# Nanobody design against RsfS

A tryptophan on a beta strand stood out at the site studied here, on the ribosomal silencing factor RsfS from Nitrospirota. The binder was a 115-residue nanobody. All structures and binding outcomes below came from computation, and none was measured.

Target sequence: MSVSESKAKALAVASAILDKKATDVLILHIAKLTSVADYLVIGSGDSERQARAMADHVGDVLTAQGHRPLSTEGASSAKWVVMDFGDVIVHIFQKDIREHYALERLWGDAGQIRLPEERAVKAAPPTRTATRPARTRKRV

Starting nanobody: QVQLQESGGGLVQAGGSLRLSCAASGSINGIRIDTWYRQAPGKQREWVATMPGDWLRYYASSVEGRFTLSRDNAKNTVYLQMNSLKPEDTAVYYCNLRSKKEDYWGQGTQVTVSS

Backbone model:
Amino acid sequence: MSVSESKAKALAVASAILDKKATDVLILHIAKLTSVADYLVIGSGDSERQARAMADHVGDVLTAQGHRPLSTEGASSAKWVVMDFGDVIVHIFQKDIREHYALERLWGDAGQIRLPEERAVKAAPPTRTATRPARTRKRV
Amino acid sequence: QVQLQESGGGLVQAGGSLRLSCAASGSINGIRIDTWYRQAPGKQREWVATMPGDWLRYYASSVEGRFTLSRDNAKNTVYLQMNSLKPEDTAVYYCNLRSKKEDYWGQGTQVTVSS
């Protein structure tokens, strides 16, 4: 899996949870720190129901792209849901759980993308490679 | 209040194995994050492995494939199985438990890997 494909998957995940009104969305590029995954996507919701909606939507979006999760944990309580897509791992927290655990501090030296950026939805979810030259469709 | 006690350190030859334990006393309700750090003499503390919740485990690249993190919830104990040990693994190993509002640390256990 090329780095550009993993980034596109991470961005698709982030977009999916934003569609369900996630807050404090953060993408961490962790490939240099661990071999477990290339990217983490972390987001917050206000309720159990919203966190479930985020997880379900991520599953639907990624499955439509041919990416089924290797595992999903925590979905029953939905206080902290973890979805493992191999090269991308998703953490969906209720806000108070996020604040207490602050998981992202473990990787404070990772490259970060915080979302939503101001009107900057440049990296679309479609699969792209670093070698694709076509710029006929504006993104970014 | 929770107290953490590490054990299982010691002296081992390169290529050997050790299993570290981190036993927690006291009640831990809900979700927890269990982490191992290590600190070699004269160096900054280094992240080793993290188990957020009950399933997924993260490892530093320097130990990936050699170390395995696990937890026995019935014994309230976290384990770090360390295989194929190298002299550069020599350090004091600390367990950390993060649980709602609180961050608990053990006192550390020395691991020494001789060449």
């Amino acid at each position: 899996m090329s780095v550009s494909e993993s980034k596109a998957k991470a961005l698709a995940v982030a977009s999916a949870i934003l569609d369900k009104k996630a807050t404090d969305v953060l993408i961490l590029h962790i490939a240099k720190l661990t071999s477990v995954a290339d990217y983490l996507v972390i987001g917050s919701g206000d309720s159990e129901r919203q966190a479930r909606a985020m997880a379900d939507h991520v599953g639907d979006v990624l499955t439509a792209q041919g990416h089924r999760p290797l595992s999903t944990e925590g979905a029953s309580s939905a206080k902290w849901v973890v979805m493992d897509f191999g090269d991308v791992i998703v953490h969906i927290f209720q806000k108070d759980i996020r604040e207490h655990y602050a998981l992202e501090r473990l990787w404070g030296d990772a490259g970060q993308i915080r979302l939503p950026e101001e009107r900057a939805v440049k990296a679309a979810p479609p699969t792209r490679t670093a070698t694709r030259p076509a710029r006929t469709r504006k993104r970014v | 209040q929770v107290q953490l006690q590490e054990s299982g350190g010691g002296l081992v030859q390169a290529g050997g194995s050790l299993r570290l334990s981190c036993a927690a006393s006291g009640s831990i309700n809900g979700i927890r994050i269990d982490t191992w750090y290590r600190q070699a003499p004269g160096k900054q503390r280094e992240w080793v492995a993290t188990m957020p919740g009950d399933w997924l485990r993260y490892y530093a690249s320097s130990v990936e494939g050699r170390f395995t993190l696990s937890r026995d919830n019935a014994k309230n104990t976290v384990y770090l199985q360390m295989n194929s040990l190298k002299p550069e693994d020599t350090a004091v190993y600390y367990c950390n438990l993060r649980s709602k509002k609180e961050d608990y640390w053990g006192q550390g256990t020395q691991v020494t890997v001789s060449s």

Residues are numbered sequentially along each chain, not by an antibody scheme. Each trial mutated the best design so far, called the reference, and was compared with it.

Trial 1. If Ile31 to Phe, Tyr58 to Leu and Ser99 to Gly were tested together, the predicted result was a binder behind the reference. In CDR1, Ile31 had rested against the target's Trp80 and Tyr101, which Ser99 in CDR3 only grazed. Tyr58 in CDR2 had hydrogen-bonded to target His91 amid Val36, Leu40, Ile89 and Trp107. Leucine cannot make that bond, but the variant had no reliable pose and no single mutation could be blamed.

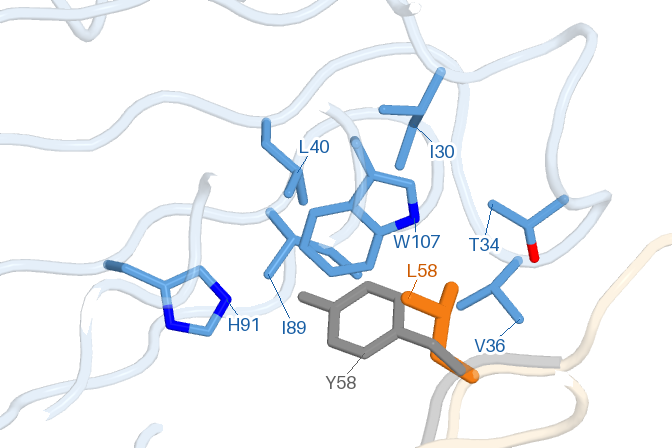
Tyr58 to Leu near target Val36, Leu40, Ile89, His91 and Trp107, with the old side chain gray, the new one orange and target residues blue. Each close-up shows one of several predicted models, with close polar atoms joined by dashes; some don't hold up in repeat predictions, and the text doesn't count them.

Trial 2. With the reference as the baseline, Ile31 to Leu, Pro52 to Val and Tyr58 to Leu lowered predicted affinity. Ile31 and the CDR2 residue Pro52 had both touched the target's Trp80, and the variant could not be placed with confidence. Sharing Tyr58 to Leu with trial 1 cast suspicion on the loss of that ring and hydroxyl, without proving it.

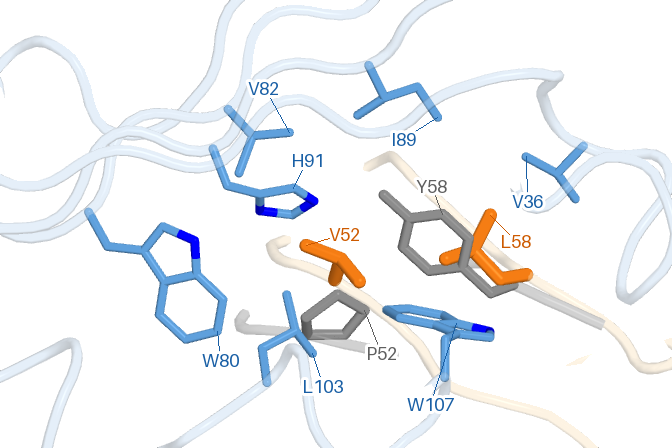
Tyr58 to Leu and Pro52 to Val near target Trp80, Val82, Ile89, His91 and Trp107.

Trial 3. Glu102 to Gly, compared with the reference, was predicted to enhance affinity. This CDR3 glutamate had made no lasting contact, and glycine only brushed the target's His100. However, the binder's Ser99 and Lys100 gained backbone hydrogen bonds to that histidine, suggesting that a more flexible loop could settle closer. Gly102 was carried forward.

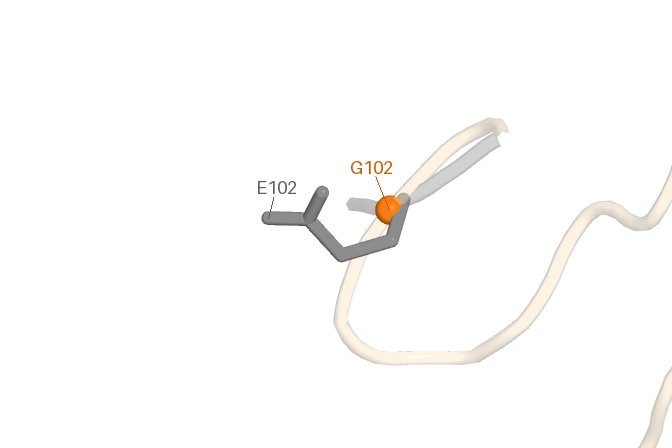
Glu102 to Gly, with no target residue near enough to draw.

Trial 4. Engineering in Tyr58 to Asn and Arg98 to Gly was expected to give the target a far looser partner. Asparagine is too short and polar to cover the hydrophobic patch as Tyr58 had. Glycine removed the CDR3 side chain that had lain against target Tyr101 and hydrogen-bonded to its backbone. No dependable pose emerged, and either loss could have been responsible.

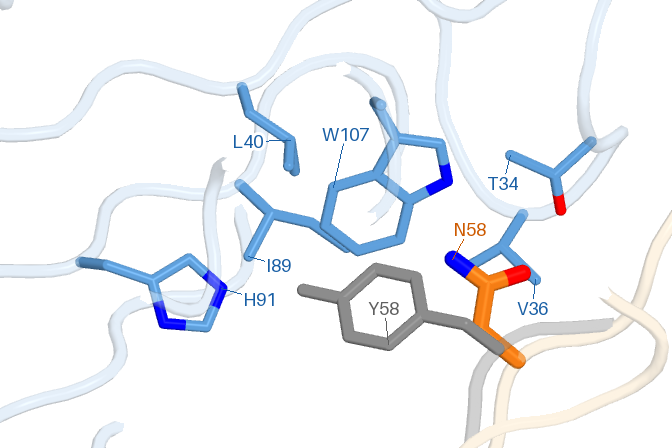
Tyr58 to Asn near target Val36, Leu40, Ile89, His91 and Trp107.

Trial 5. If Ile33 to Ala were tested, it was predicted to come out far behind the reference. This CDR1 isoleucine had packed against the target's Trp80 and Tyr101, and the variant had no clear binding mode. A methyl group was probably too small to fill the space beside those rings.

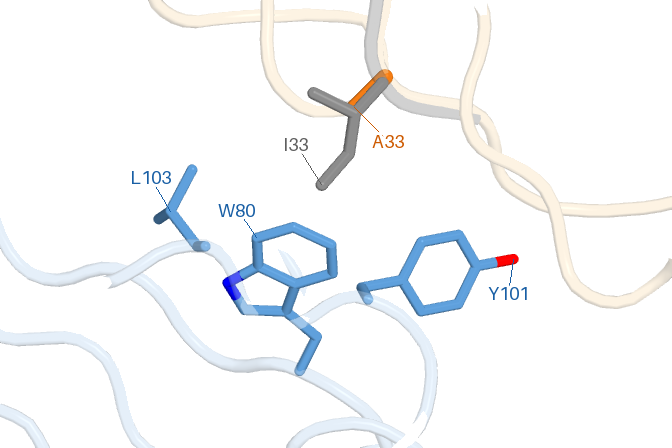
Ile33 to Ala near target Trp80, Tyr101 and Leu103.

Trial 6. Against the same baseline, Ile33 to Met raised predicted affinity. Methionine kept the contact with target Tyr101 but lost the one with Trp80, so the contacts alone did not explain the gain. Its long, flexible hydrophobic chain may have fitted more comfortably than branched isoleucine. Met33 joined the reference.

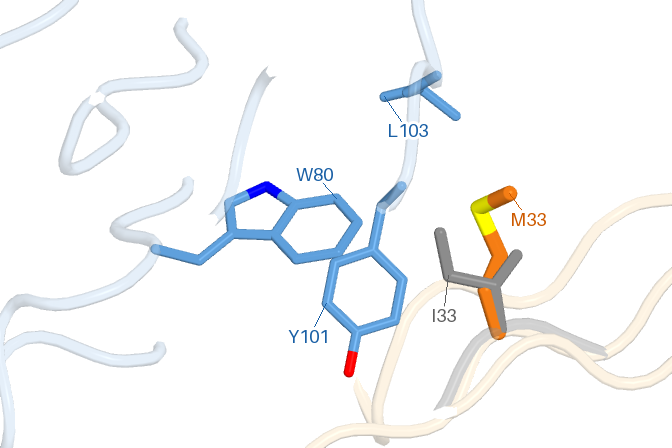
Ile33 to Met near target Trp80, Tyr101 and Leu103.

Trial 7. Ile31 to Pro, compared with the reference, was predicted to reduce affinity sharply. Proline retained the packing and backbone hydrogen bond with target Tyr101 but lost Trp80. The binder's Trp55 also left Trp80 for the target's Ser71 and Asp84, while binder Asp54 approached the like-charged target Glu73. Reduced coverage of Trp80 may have mattered in this background, though the cause was uncertain.

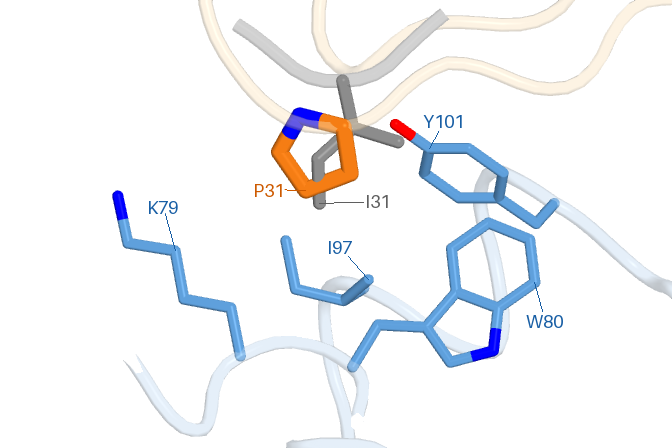
Ile31 to Pro near target Lys79, Trp80, Ile97 and Tyr101.

Trial 8. With Gly53 to Tyr, Arg98 to Lys and Lys100 to Leu engineered in, the target was expected to find the binder a tighter partner. Where glycine had made no steady contact, Tyr53 in CDR2 lay against target Glu73, Trp80 and Val82 and hydrogen-bonded to the Trp80 backbone. Lys98 still touched target Tyr101 but bonded to the backbone of His100 instead. Leu100 kept its backbone bond to Tyr101 and added packing against target Lys79, where the former lysine would have brought a like charge. The pose shifted, and binder Met33 reached Trp80 as Trp55 left it. All three mutations were kept, with no way to divide the credit.

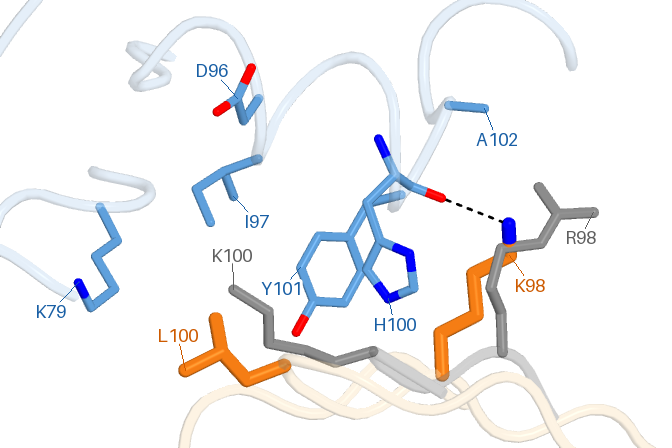
Lys100 to Leu and Arg98 to Lys near target Lys79, His100 and Tyr101.

Trial 9. If Tyr59 to Asp were tested, it was predicted to come out about level with the reference. This CDR2 tyrosine had only skimmed the target's Thr34, whereas aspartate hydrogen-bonded to both Thr34 and Ser35. The pose moved, and binder Glu64 lost Thr34 while Tyr58 lost target Leu103. These losses may have offset the new bonds, and Tyr59 stayed.

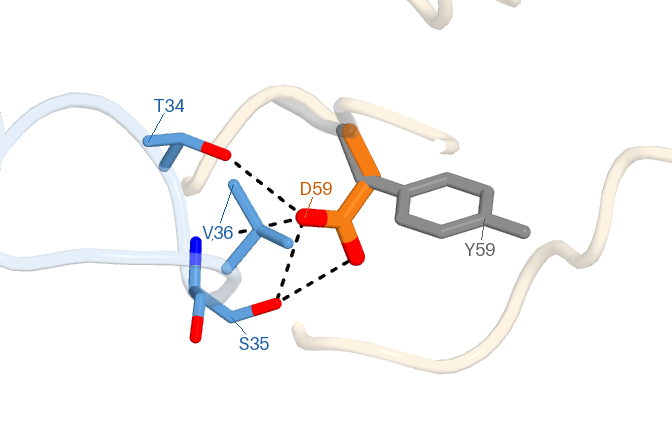
Tyr59 to Asp near target Thr34, Ser35 and Val36.

Trial 10. Ile31 to Glu, Trp55 to Ser and Leu100 to Glu together kept predicted affinity near baseline. Glu31 packed against target Lys79 and Trp80 but gave up Tyr101. In CDR2, Ser55 replaced packing on target Glu73 and Asp84 with hydrogen bonds to Ser71 and Glu73. Glu100 kept leucine's contacts and added a salt bridge to Lys79. The polar gains may only have balanced the lost packing, and the reference was unchanged.

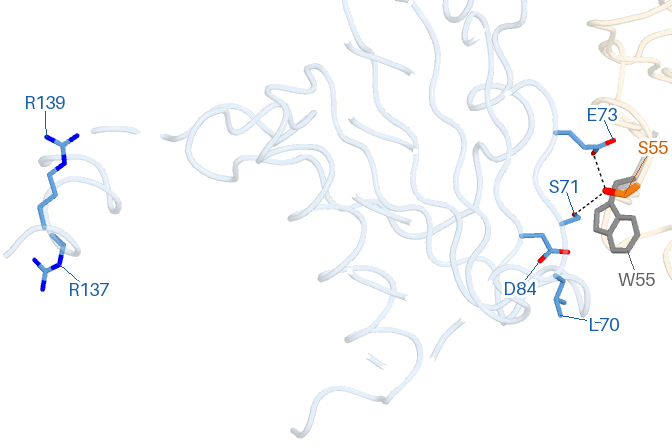
Trp55 to Ser near target Ser71, Glu73 and Asp84.

Trial 11. Leu56 to Pro, compared with the reference, was predicted to reduce affinity. Proline kept this CDR2 position against the target's Ile89 and added Val82. Elsewhere, binder Trp55 lost target Glu73 and Gly102 lost its backbone bond to target His100, although Lys98 gained a hydrogen bond. The rigid ring may have distorted the loop despite being hydrophobic.

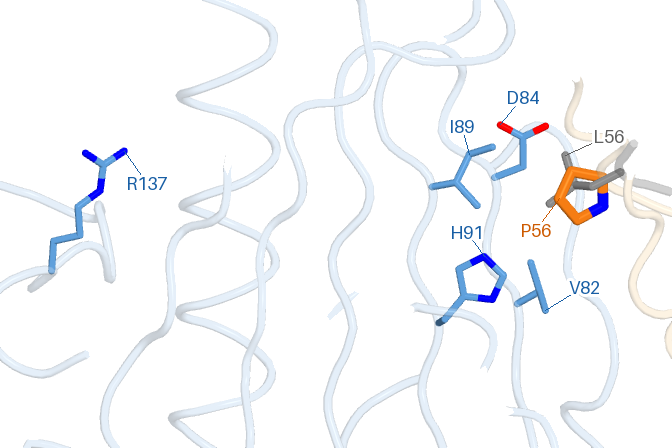
Leu56 to Pro near target Val82, Asp84, Ile89 and His91.

Trial 12. Engineering in Asp54 to Val was expected to leave the target with an essentially unchanged partner. The CDR2 aspartate had no steady contact, while valine packed against target Glu73 and Val82, and binder Tyr53 gained a bond to the Glu73 backbone. Neighboring Trp55 lost both Glu73 and Asp84, so one set of contacts seemed to replace another. Asp54 was retained.

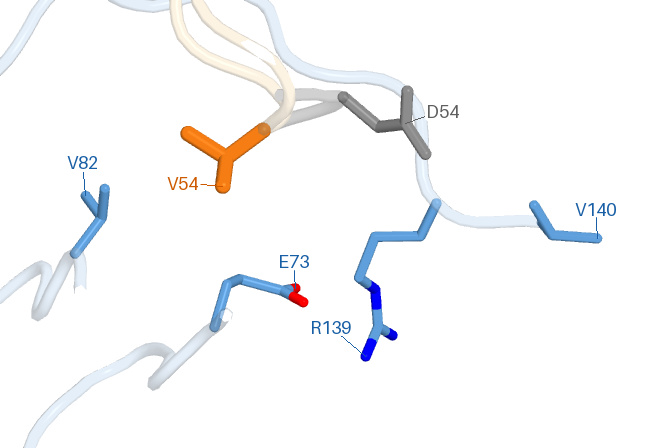
Asp54 to Val near target Glu73, Val82, Arg139 and Val140.

Trial 13. If Leu56 to Gly and Leu100 to Ile were tested, they were predicted to come out far behind the reference. Glycine removed the side chain that had met target Ile89, and isoleucine put a branch beside the backbone that had bonded to target Tyr101. No credible pose was found. Trial 11 made position 56 the likelier cause, but the two were not separated.

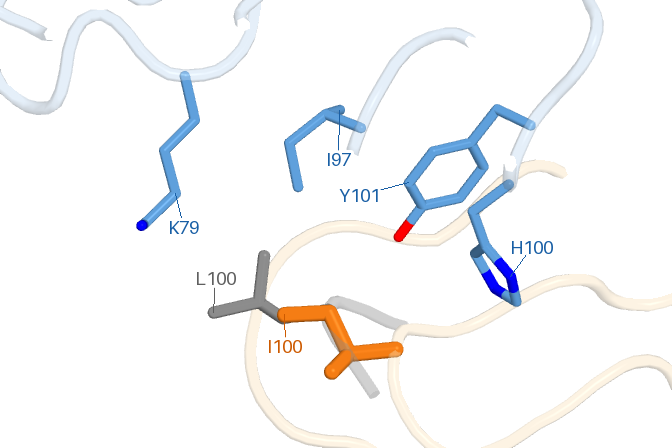
Leu100 to Ile near target Lys79, Ile97, His100 and Tyr101.

Trial 14. With the reference as the baseline, Tyr53 to Thr left predicted affinity about the same. Threonine still packed against target Glu73 and Val82 but lost the packing and hydrogen bond with Trp80, and binder Trp55 lost Glu73. The aromatic ring therefore appeared dispensable, although Tyr53 stayed in the reference.

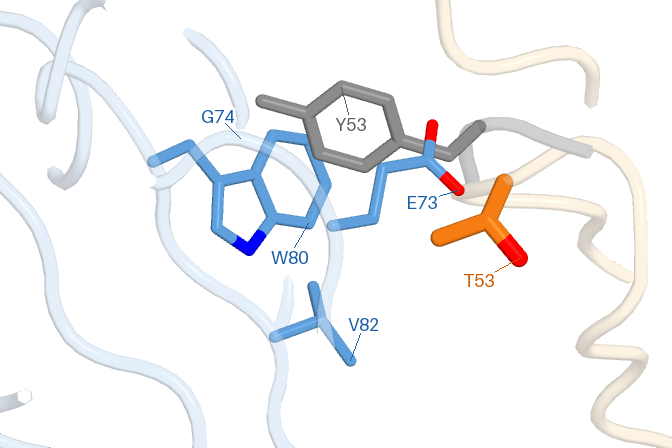
Tyr53 to Thr near target Glu73, Gly74, Trp80 and Val82.

Trial 15. Thr50 to Ser, compared with the reference, was predicted to roughly preserve affinity. This CDR2 threonine had rested on the target's Leu106, which serine, a methyl group smaller, hardly reached. That contact apparently contributed little, and the mutation was not adopted.

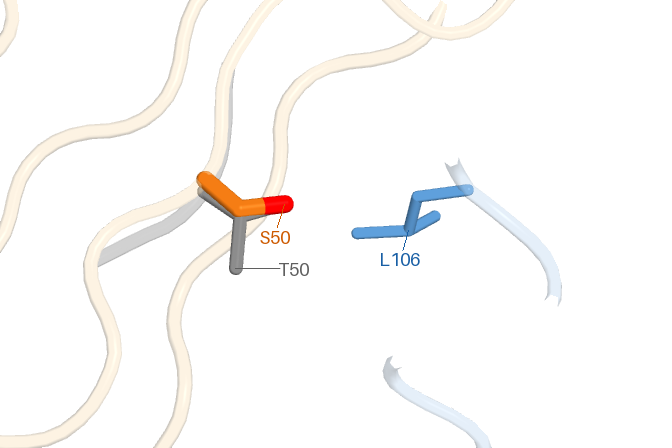
Thr50 to Ser near target Leu106.

Trial 16. With Leu56 to Asp engineered in, the target was expected to find the binder a much looser partner. Leucine had packed against target Ile89, and the variant had no trustworthy pose. A carboxylate probably suited neither that hydrophobic surface nor the nearby target Asp84. Together with the proline and glycine variants, this suggested a need for a sizeable nonpolar side chain on an undistorted backbone.

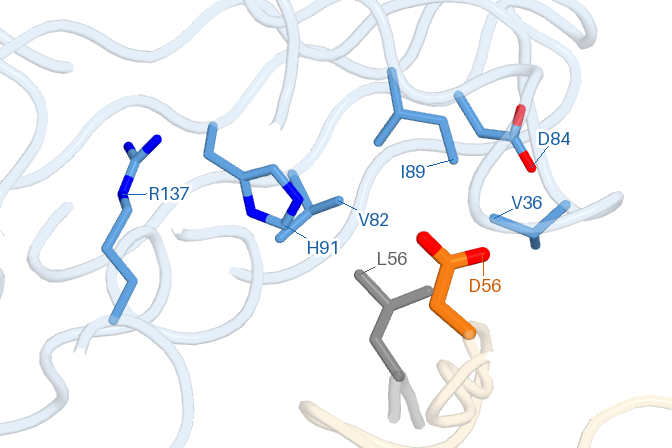
Leu56 to Asp near target Val82, Asp84, Ile89 and His91.

Trial 17. If Ile31 to Pro and Pro52 to Val were tested together, they were predicted to come out ahead of the reference. Pro31 kept isoleucine's contacts with target Trp80 and Tyr101, and Val52 remained against Trp80. Binder Met33 extended to target Leu103 and Leu106, while Tyr53 lost its packing on Trp80 and Tyr58 lost Leu103. Binder Asp54 again approached target Glu73, so that repulsion alone was unlikely to explain trial 7. Unlike in that trial, Pro31 held on to Trp80, perhaps helped by Val52 or the mutations from trial 8. Both mutations were carried forward.

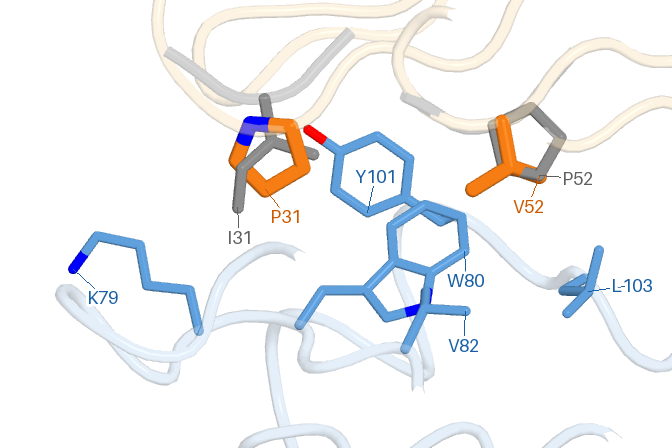
Ile31 to Pro and Pro52 to Val near target Trp80, Val82, Tyr101 and Leu103.

Trial 18. Tyr59 to Phe kept predicted affinity close to baseline. Either ring only grazed the target's Leu33 and Thr34, so the hydroxyl seemed to matter little. Binder Met33 lost target Leu106 and Glu64 lost its packing on target Ser35, without evident cost. Tyr59 was retained.

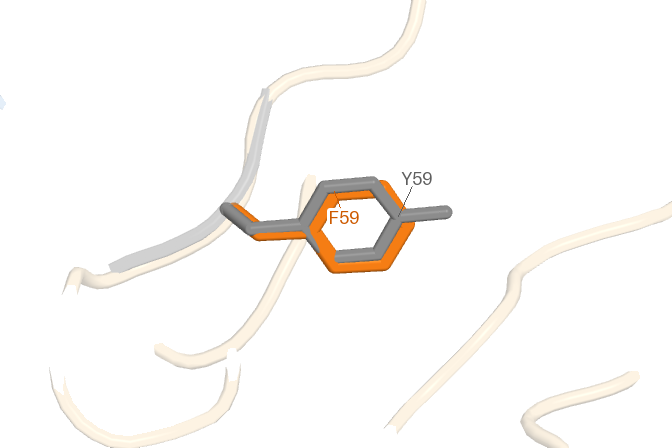
Tyr59 to Phe, with no target residue near enough to draw.

The best design was the one from trial 17, carrying Pro31, Met33, Val52, Tyr53, Lys98, Leu100 and Gly102. It was predicted to bind far better than the starting nanobody, with a confidently modelled interface.

Final nanobody: QVQLQESGGGLVQAGGSLRLSCAASGSINGPRMDTWYRQAPGKQREWVATMVYDWLRYYASSVEGRFTLSRDNAKNTVYLQMNSLKPEDTAVYYCNLKSLKGDYWGQGTQVTVSS

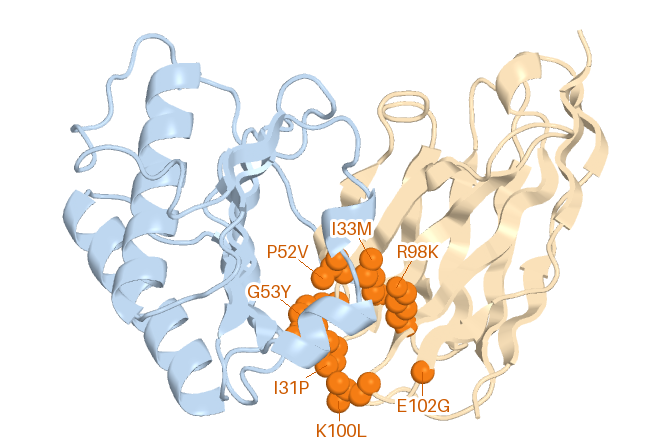
The whole final complex, with the target pale blue, the binder pale orange and side chains that differ from the start shown as orange spheres.

The predictions favored hydrophobic cover for the target's Trp80 and Tyr101, supplied by binder positions 31, 33 and 52. Methionine suited position 33 and alanine did not, while proline at 31 depended on its context. On the adjoining patch, the models favored Leu56 against target Ile89, and Tyr58 against target Val36, Leu40, Ile89 and Trp107 with a hydrogen bond to His91. Every variant lacking Tyr58 fared worse, though each carried other mutations.

In CDR3, the predictions favored glycine at 102, backbone hydrogen bonds to target His100 and Tyr101, and a long side chain at 98 against Tyr101. Binder positions 50, 53, 54, 55 and 59 were more tolerant, and extra polar bonds there brought no clear gain. The main things to avoid were a small residue at 33, proline, aspartate or probably glycine at 56, and the loss of the tyrosine at 58.